# Fitting a minibinder to a Roadblock/LAMTOR2 domain

An exposed strand edge beside a greasy helical face poses a double problem: a binder must satisfy backbone hydrogen bonds while covering nonpolar side chains and accommodating the charges around them. Here that surface belonged to a Roadblock/LAMTOR2 domain-containing protein from Neptuniibacter, and the binder had 70 residues. All structures and binding changes were computed, and none was measured at the bench.

Target sequence: MSIWSELQDKGWVLYGCLLDQGEVKQSSFPAEMQKHLAVAKQSLAYIFKNIVNNADGYDEAHMEVGLHYFSGYLLRSGVILVCFCQSDTNQEVLRRYIEDNKERILDLL

Starting binder: NSSSSLEELSEEEALDILLEIVNGGDFTITLTPNEDDPNEMTITFKSVDGHEVTVILRKRGSRALKLKLQ

The two are predicted to dock like this:
């Protein structure tokens, strides 16, 4: 089962994408949500490139839009997993899953 | 018009504003540490048009937690 299907089946993430150096390497966003994908790409890449670089140690960014969050998890330099979540998602559980599966996620590059 | 108060921006409208902010390049950034949680900081982006976006940053290394409380 793919990472995207697992995250969805657990109810943690509706859709997501994997960014490498600001470019989308994989995405589960459907075709009708390409504006959501553009926001995930451009906003989170900007935040991690231009703000987190100046703020030591920060590796997560959570941006609320409507009733959802775009949650970005920095996996390694330049590589961000962006999760589009319901606002009540348990981020602690999601964070743990991401850390436990980090190598599987990075293999999607 | 009437009774359905406009809830605020639709998700689609908020996405349009976010894209304008990050693509326009002209905004003010404010960094506000959370005094109650040292692993958290808030970024506020404010465009010249008055739109505002808030992002919560968190540190990995939640080690920071735990002092004993008693």
């Amino acid at each position: 089962m793919s990472i995207w299907s697992e995250l969805q089946d657990k109810g943690w993430v509706l859709y997501g994408c994997l960014l490498d150096q600001g470019e989308v390497k994989q995405s589960s966003f459907p075709a009708e949500m390409q504006k959501h994908l553009a926001v995930a790409k451009q906003s989170l890449a900007y935040i991690f490139k231009n703000i987190v670089n100046n703020a030591d140690g920060y590796d997560e960014a959570h941006m609320e839009v409507g009733l959802h969050y775009f949650s970005g998890y920095l996996l390694r330099s330049g590589v961000i997993l962006v999760c589009f979540c319901q606002s009540d998602t348990n981020q602690e559980v999601l964070r743990r899953y991401i850390e436990d599966n980090k190598e599987r996620i990075l293999d999607l590059l | 018009n009437s009774s359905s108060s406009l809830e605020e921006l639709s998700e689609e409208e908020a996405l349009d504003i976010l894209l304008e902010i990050v693509n326009g390049g002209d905004f003010t950034i404010t960094l506000t540490p959370n005094e109650d949680d040292p692993n958290e900081m808030t970024i506020t982006f404010k465009s010249v048009d008055g739109h505002e976006v808030t992002v919560i940053l968190r540190k990995r290394g939640s080690r920071a937690l735990k002092l004993k409380l008693q």

At the outset, the binder's first helix lay across target Lys35 to Ser43, and its third strand paired with target Asp59 to His62. Each trial mutated the working design, the best binder up to that point.

## Trial 1: p.Asp37Asn, p.Ile56Pro

Together, p.Asp37Asn and p.Ile56Pro were predicted to weaken binding severely, leaving no reliable pose. Binder Asp37, in a loop, had made no lasting contact, whereas Ile56 had hydrogen-bonded backbone to backbone with target His62. Proline lacks an amide hydrogen and suits strands poorly, making it the likelier culprit.

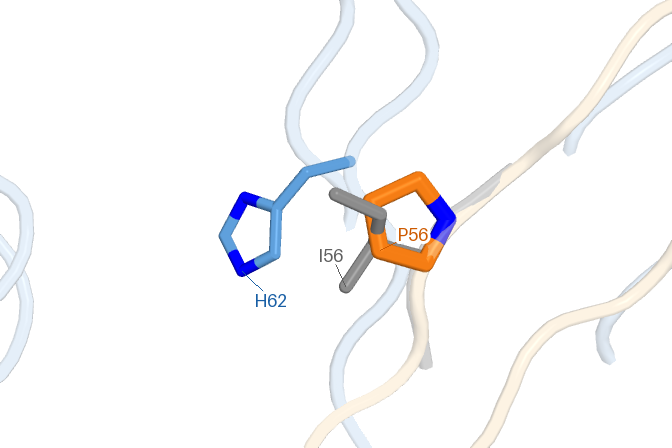
The p.Ile56Pro site beside target His62, with the old side chain gray, the new one orange and the target blue. Only one of the repeated predictions is pictured each time, with dashes for its possible hydrogen bonds; some don't hold up in repeat predictions, and the text doesn't count them.

## Trial 2: p.Asn23Ser, p.Glu40Arg, p.Arg58Lys

Predicted affinity decreased with p.Asn23Ser, p.Glu40Arg and p.Arg58Lys. Yet binder Ser23 still hydrogen-bonded to target Gln42, Arg40 still grazed target Tyr58, and Lys58 kept both the strand pairing and the positive charge near target Arg95. Binder Lys59 even gained a bond to the backbone of target Asp56. The contacts left the decline unexplained.

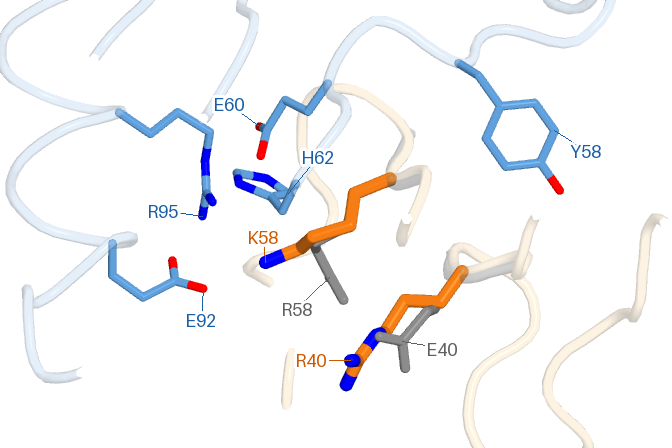
The p.Arg58Lys and p.Glu40Arg sites with target Tyr58, Glu60, His62 and Arg95.

## Trial 3: p.Glu11Arg, p.Ile29Thr, p.Glu40Asp

Combining p.Glu11Arg, p.Ile29Thr and p.Glu40Asp was predicted to impair binding greatly. In the first helix, binder Glu11 had hydrogen-bonded to target His36 and His68; arginine, a donor rather than an acceptor, merely rested against His36. The two strand mutations removed marginal contacts, and binder Phe45 left target Tyr46. Blame could not be apportioned.

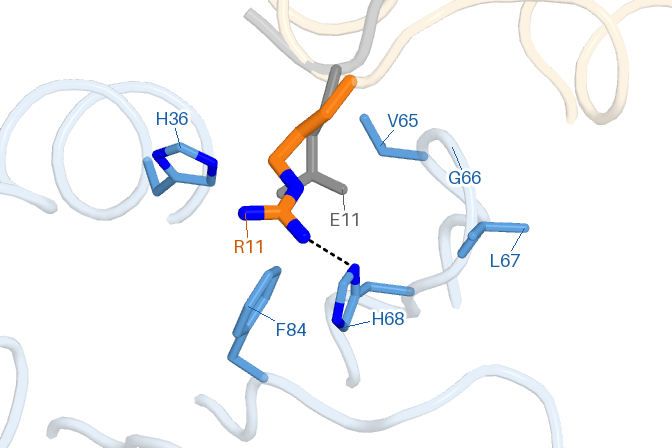
The p.Glu11Arg site near target His36 and His68.

## Trial 4: p.Glu40Asp

On its own, p.Glu40Asp was predicted to weaken binding. Both side chains only brushed target Tyr58, so the contacts offered no reason. Aspartate's low strand propensity may have unsettled the binder's second strand.

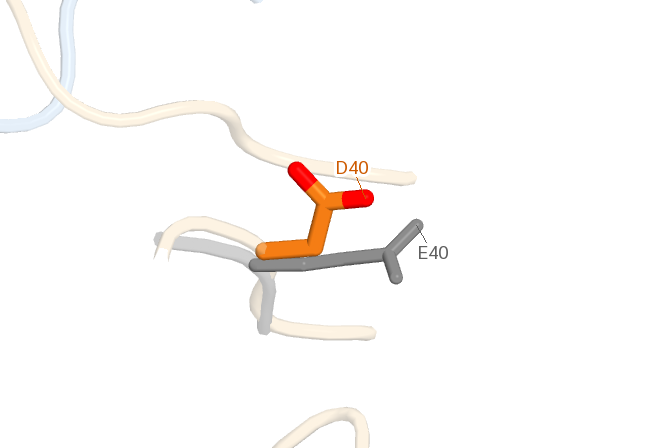
The p.Glu40Asp site, with no target residue near enough to draw.

## Trial 5: p.Glu11Leu

With p.Glu11Leu, predicted affinity decreased. Leucine lay against target His36 and Val65 but gave up both histidine hydrogen bonds, and binder Leu15 lost contact with target Lys35. Nonpolar packing apparently could not replace the carboxylate's bonds.

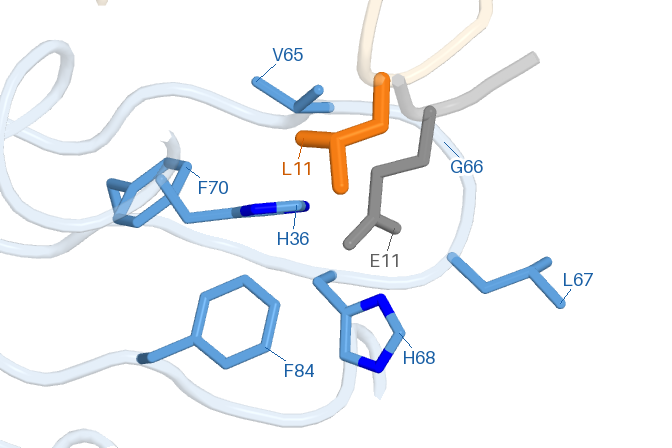
The p.Glu11Leu site among target His36, Val65 and His68.

## Trial 6: p.Ala14Glu, p.Asp16Asn, p.Val55Asn

The combination of p.Ala14Glu, p.Asp16Asn and p.Val55Asn was predicted to weaken binding drastically, and no trustworthy pose emerged. Binder Val55 had nestled against target Ile47, Ala61 and Met63, an inhospitable place for an amide. Neutralizing Asp16 removed the charge paired with target Lys35, while Glu14 introduced one near target Val65. Any of these could have contributed.

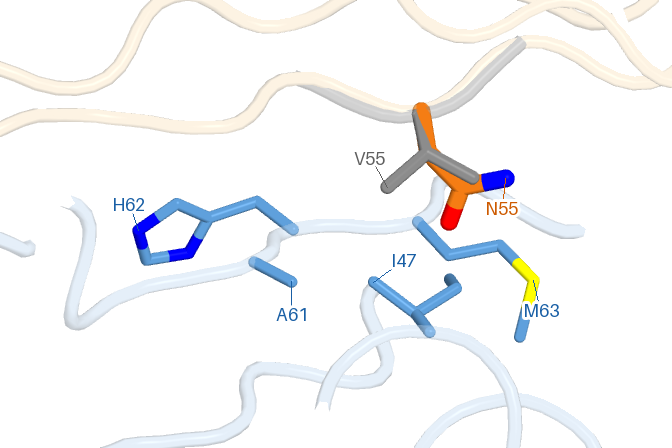
The p.Val55Asn site with target Ile47, Ala61 and Met63.

## Trial 7: p.Glu11Ser, p.Leu19Val

Introducing p.Glu11Ser and p.Leu19Val was predicted to impair binding. Binder Ser11, though polar, made neither histidine bond, presumably for lack of reach. Val19 kept target Val39 but lost Ala38, and the salt bridge from binder Glu12 to target Lys35 disappeared.

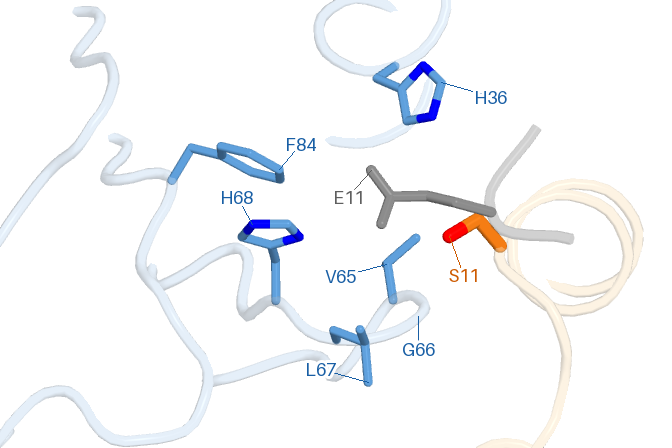
The p.Glu11Ser site near target His36, Val65, Gly66 and His68.

## Trial 8: p.Lys59Arg

On its own, p.Lys59Arg was predicted to strengthen binding. In the loop after the third strand, arginine preserved the packing against target Gly57 and Tyr58 and added a hydrogen bond to the backbone of target Asp56, although binder Arg60 loosened its hold on target Asp59. Lysine had reached that backbone in trial 2, but guanidinium may have engaged it more consistently. The mutation entered the working design.

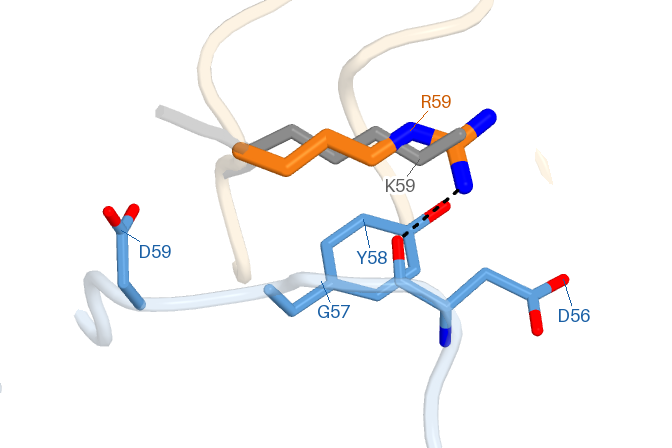
The p.Lys59Arg site beside target Asp56, Gly57 and Tyr58.

## Trial 9: p.Leu15Val

Predicted affinity decreased with p.Leu15Val. From the first helix, leucine had spanned target Lys35, His36, Val39, Val65 and Phe70; valine reached only Lys35 and His36. Binder Glu12 also let go of target Lys35. New sheet contacts with target Ile47 and Ile51 apparently could not offset a shorter side chain less suited to helices.

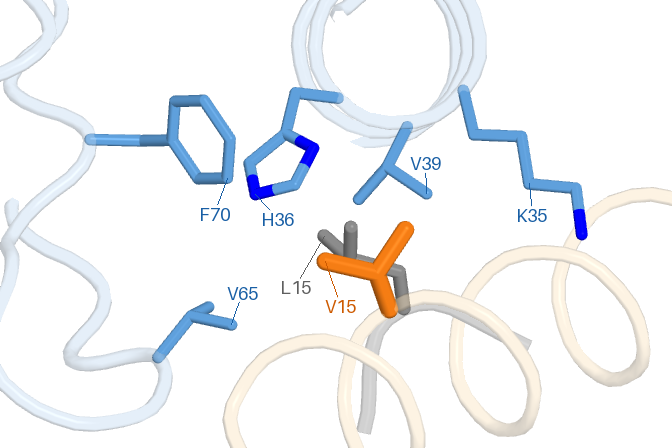
The p.Leu15Val site facing target Lys35, His36, Val39, Val65 and Phe70.

## Trial 10: p.Ile56Pro, p.Arg60Lys

Pairing p.Ile56Pro with p.Arg60Lys was predicted to impair binding severely. Binder Pro56 retained a backbone bond to target His62, but Phe45, Leu57 and Arg59 lost their respective contacts with target Ile51, Val52 and Asp56. Binder residue 60 exchanged a salt bridge to target Glu99 for contact with Asp59. As in trial 1, strand distortion by proline was plausible but not isolated.

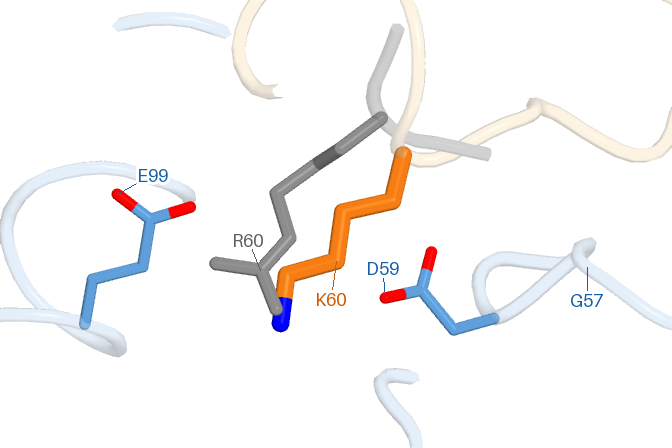
The p.Arg60Lys site with target Gly57, Asp59 and Glu99.

## Trial 11: p.Ser2Pro, p.Leu15Met

Together, p.Ser2Pro and p.Leu15Met were predicted to improve binding. Binder residue 2 stayed clear of the target. Met15 lost target Val65 and Phe70 but held Lys35, His36 and, unlike valine, Val39. Its flexible chain may have fitted that helix better, though the sparser contacts did not explain the gain. Both mutations were kept.

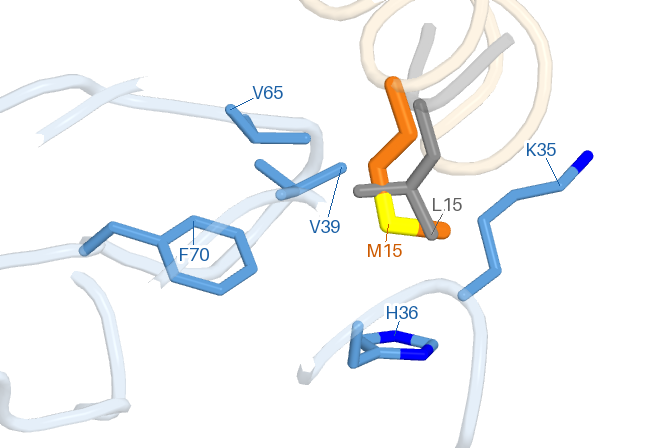
The p.Leu15Met site with target Lys35, His36, Val39, Val65 and Phe70.

## Trial 12: p.Leu19Ser, p.Phe45Tyr, p.Arg59Leu

Predicted affinity decreased sharply with p.Leu19Ser, p.Phe45Tyr and p.Arg59Leu. Binder residue 19 abandoned target Ala38, Val39 and Gln42 for Lys35. Tyr45 hydrogen-bonded to target Ser43 instead of packing against Tyr46 and Ile51, and Leu59 touched target Tyr58 and Ala61 but lost the Asp56 bond. Losing nonpolar cover and a polar anchor together probably compounded the damage.

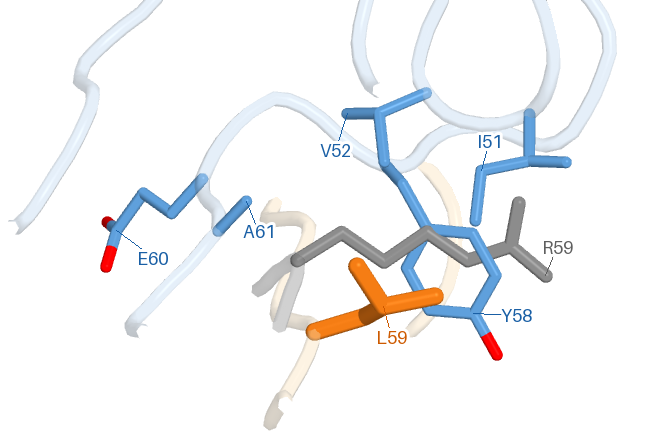
The p.Arg59Leu site near target Tyr58 and Ala61, with the old binder superposed on the new pose.

## Trial 13: p.Ser5Pro, p.Leu18Ile, p.Arg60Lys

The combination of p.Ser5Pro, p.Leu18Ile and p.Arg60Lys was predicted to strengthen binding. Binder Ile18, in the first helix, kept target Met63 and added Val65, which residue 15 had vacated. Lys60 formed a salt bridge with target Asp59 in place of Glu99, while Pro5 made no sustained contact. Either interface change could have helped, and all three mutations joined the working design.

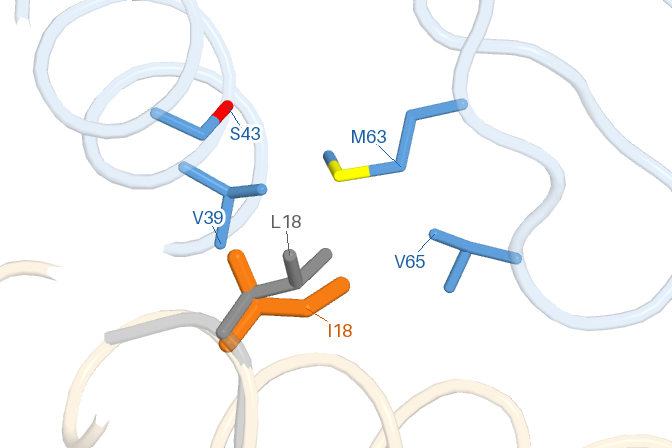
The p.Leu18Ile site with target Val39, Ser43, Met63 and Val65.

## Trial 14: p.Glu40Gln, p.Met41Gln, p.Thr54Ser

With p.Glu40Gln, p.Met41Gln and p.Thr54Ser, predicted affinity was essentially unchanged. Binder Gln41 lay against target Tyr58 as methionine had, and the other two strand positions remained peripheral. Binder Arg58 gained a salt bridge to target Glu60 but also pressed against Arg95. The mutations were not retained.

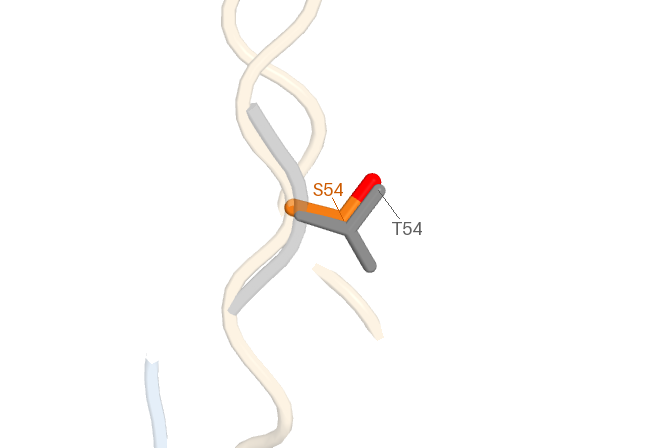
The p.Thr54Ser site, with no target residue within drawing range.

## Trial 15: p.Ile56Lys

On its own, p.Ile56Lys was predicted to leave binding about the same. The backbone bond to target His62 persisted, with modest contact changes elsewhere. This position seemingly needed a regular strand backbone more than a particular side chain. The working design kept isoleucine.

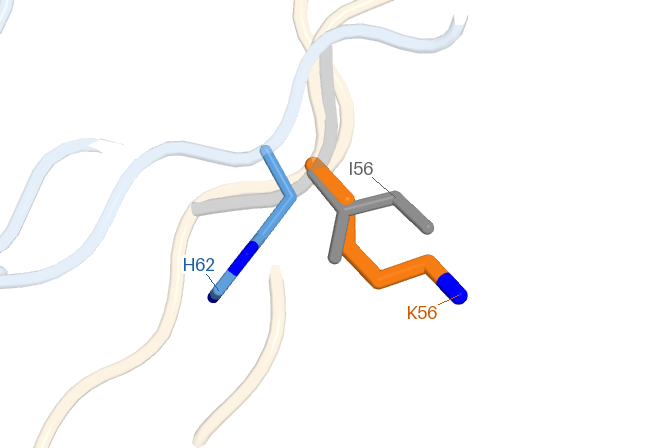
The p.Ile56Lys site opposite target His62.

## Trial 16: p.Val22Ala, p.Leu57Gln

Together, p.Val22Ala and p.Leu57Gln were predicted to weaken binding greatly. Binder Ala22 kept target Gln42 but lost Ser43 and Tyr46. Gln57 held target Val52 and Tyr58, lost Ala61 and hydrogen-bonded to the backbone of Asn53. That bond probably could not repay reduced nonpolar packing from both helix and strand.

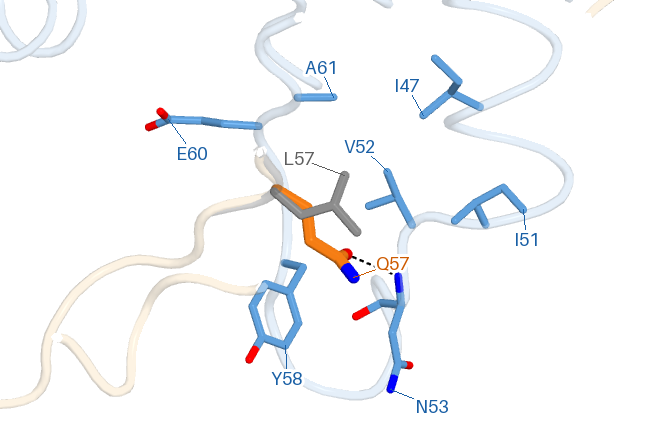
The p.Leu57Gln site among target Val52, Asn53, Tyr58 and Ala61.

## Trial 17: p.Glu8Asp, p.Asp26Ile, p.Arg63Glu

Predicted affinity held roughly steady with p.Glu8Asp, p.Asp26Ile and p.Arg63Glu. These binder positions, in loops and the second helix, had no persistent target contact before or after, which probably explained the tolerance. None was carried forward.

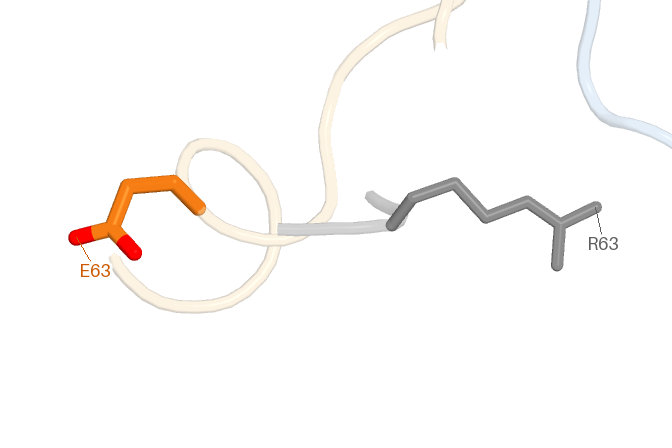
The p.Arg63Glu site, with the old binder superposed on the new pose and no target residue near enough to draw.

## Trial 18: p.Met15Ser, p.Arg58His, p.Arg59Ile

Combining p.Met15Ser, p.Arg58His and p.Arg59Ile was predicted to impair binding severely, leaving no dependable pose. Serine was probably too small to cover target Lys35, His36 and Val39, and isoleucine's side chain could not donate a bond to target Asp56. Histidine replaced an arginine that had lain against target Glu60, near Arg95. Their separate effects remained unresolved.

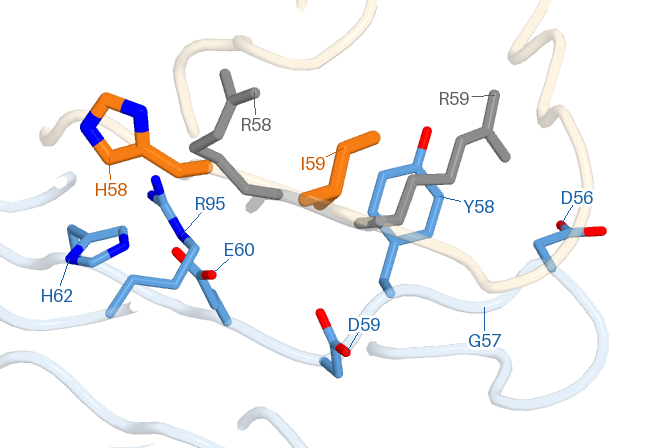
The p.Arg58His and p.Arg59Ile sites near target Asp56, Tyr58, Glu60 and Arg95, with the variant superposed on the earlier pose.

## The resulting design

The best design came from trial 13 and carried p.Ser2Pro, p.Ser5Pro, p.Leu15Met, p.Leu18Ile, p.Lys59Arg and p.Arg60Lys. It was predicted to bind far more strongly than the starting design, with a confidently modelled interface.

Final binder: NPSSPLEELSEEEAMDIILEIVNGGDFTITLTPNEDDPNEMTITFKSVDGHEVTVILRRKGSRALKLKLQ

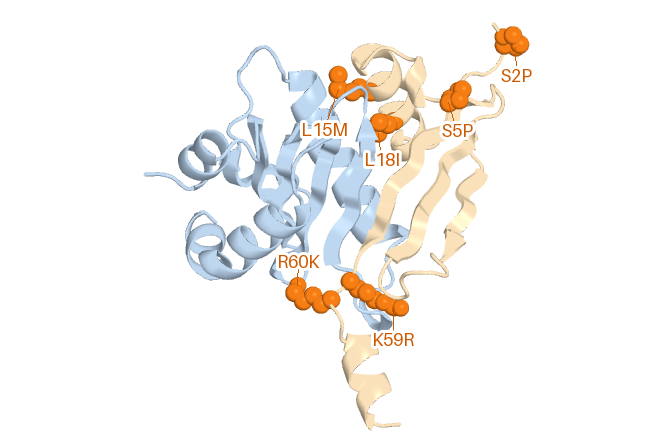
The final complex, with the target pale blue, the binder pale orange and side chains differing from the start as orange spheres.

## What this target wants

Along the binder's helix, the predictions favored glutamate at 11 for target His36 and His68, and a long nonpolar residue at 15 reaching target Val39. Ile18, Leu19 and Val22 extended that packing, while Glu12 and Asp16 paired with target Lys35.

In the sheet, they favored an intact backbone at binder 56 and 58 against target Asp59, Glu60 and His62, with nonpolar Phe45, Val55 and Leu57 covering the patch around target Ile47, Ile51 and Ala61. Beyond the strand, they favored arginine at 59 for the backbone of target Asp56, with a positive residue at 60 near target Asp59 or Glu99.

The predictions argued against removing the carboxylate at 11, valine at 15 and aspartate at 40. They also disfavored proline at 56 and small or polar replacements in the nonpolar patch, though that evidence came only from combined mutations.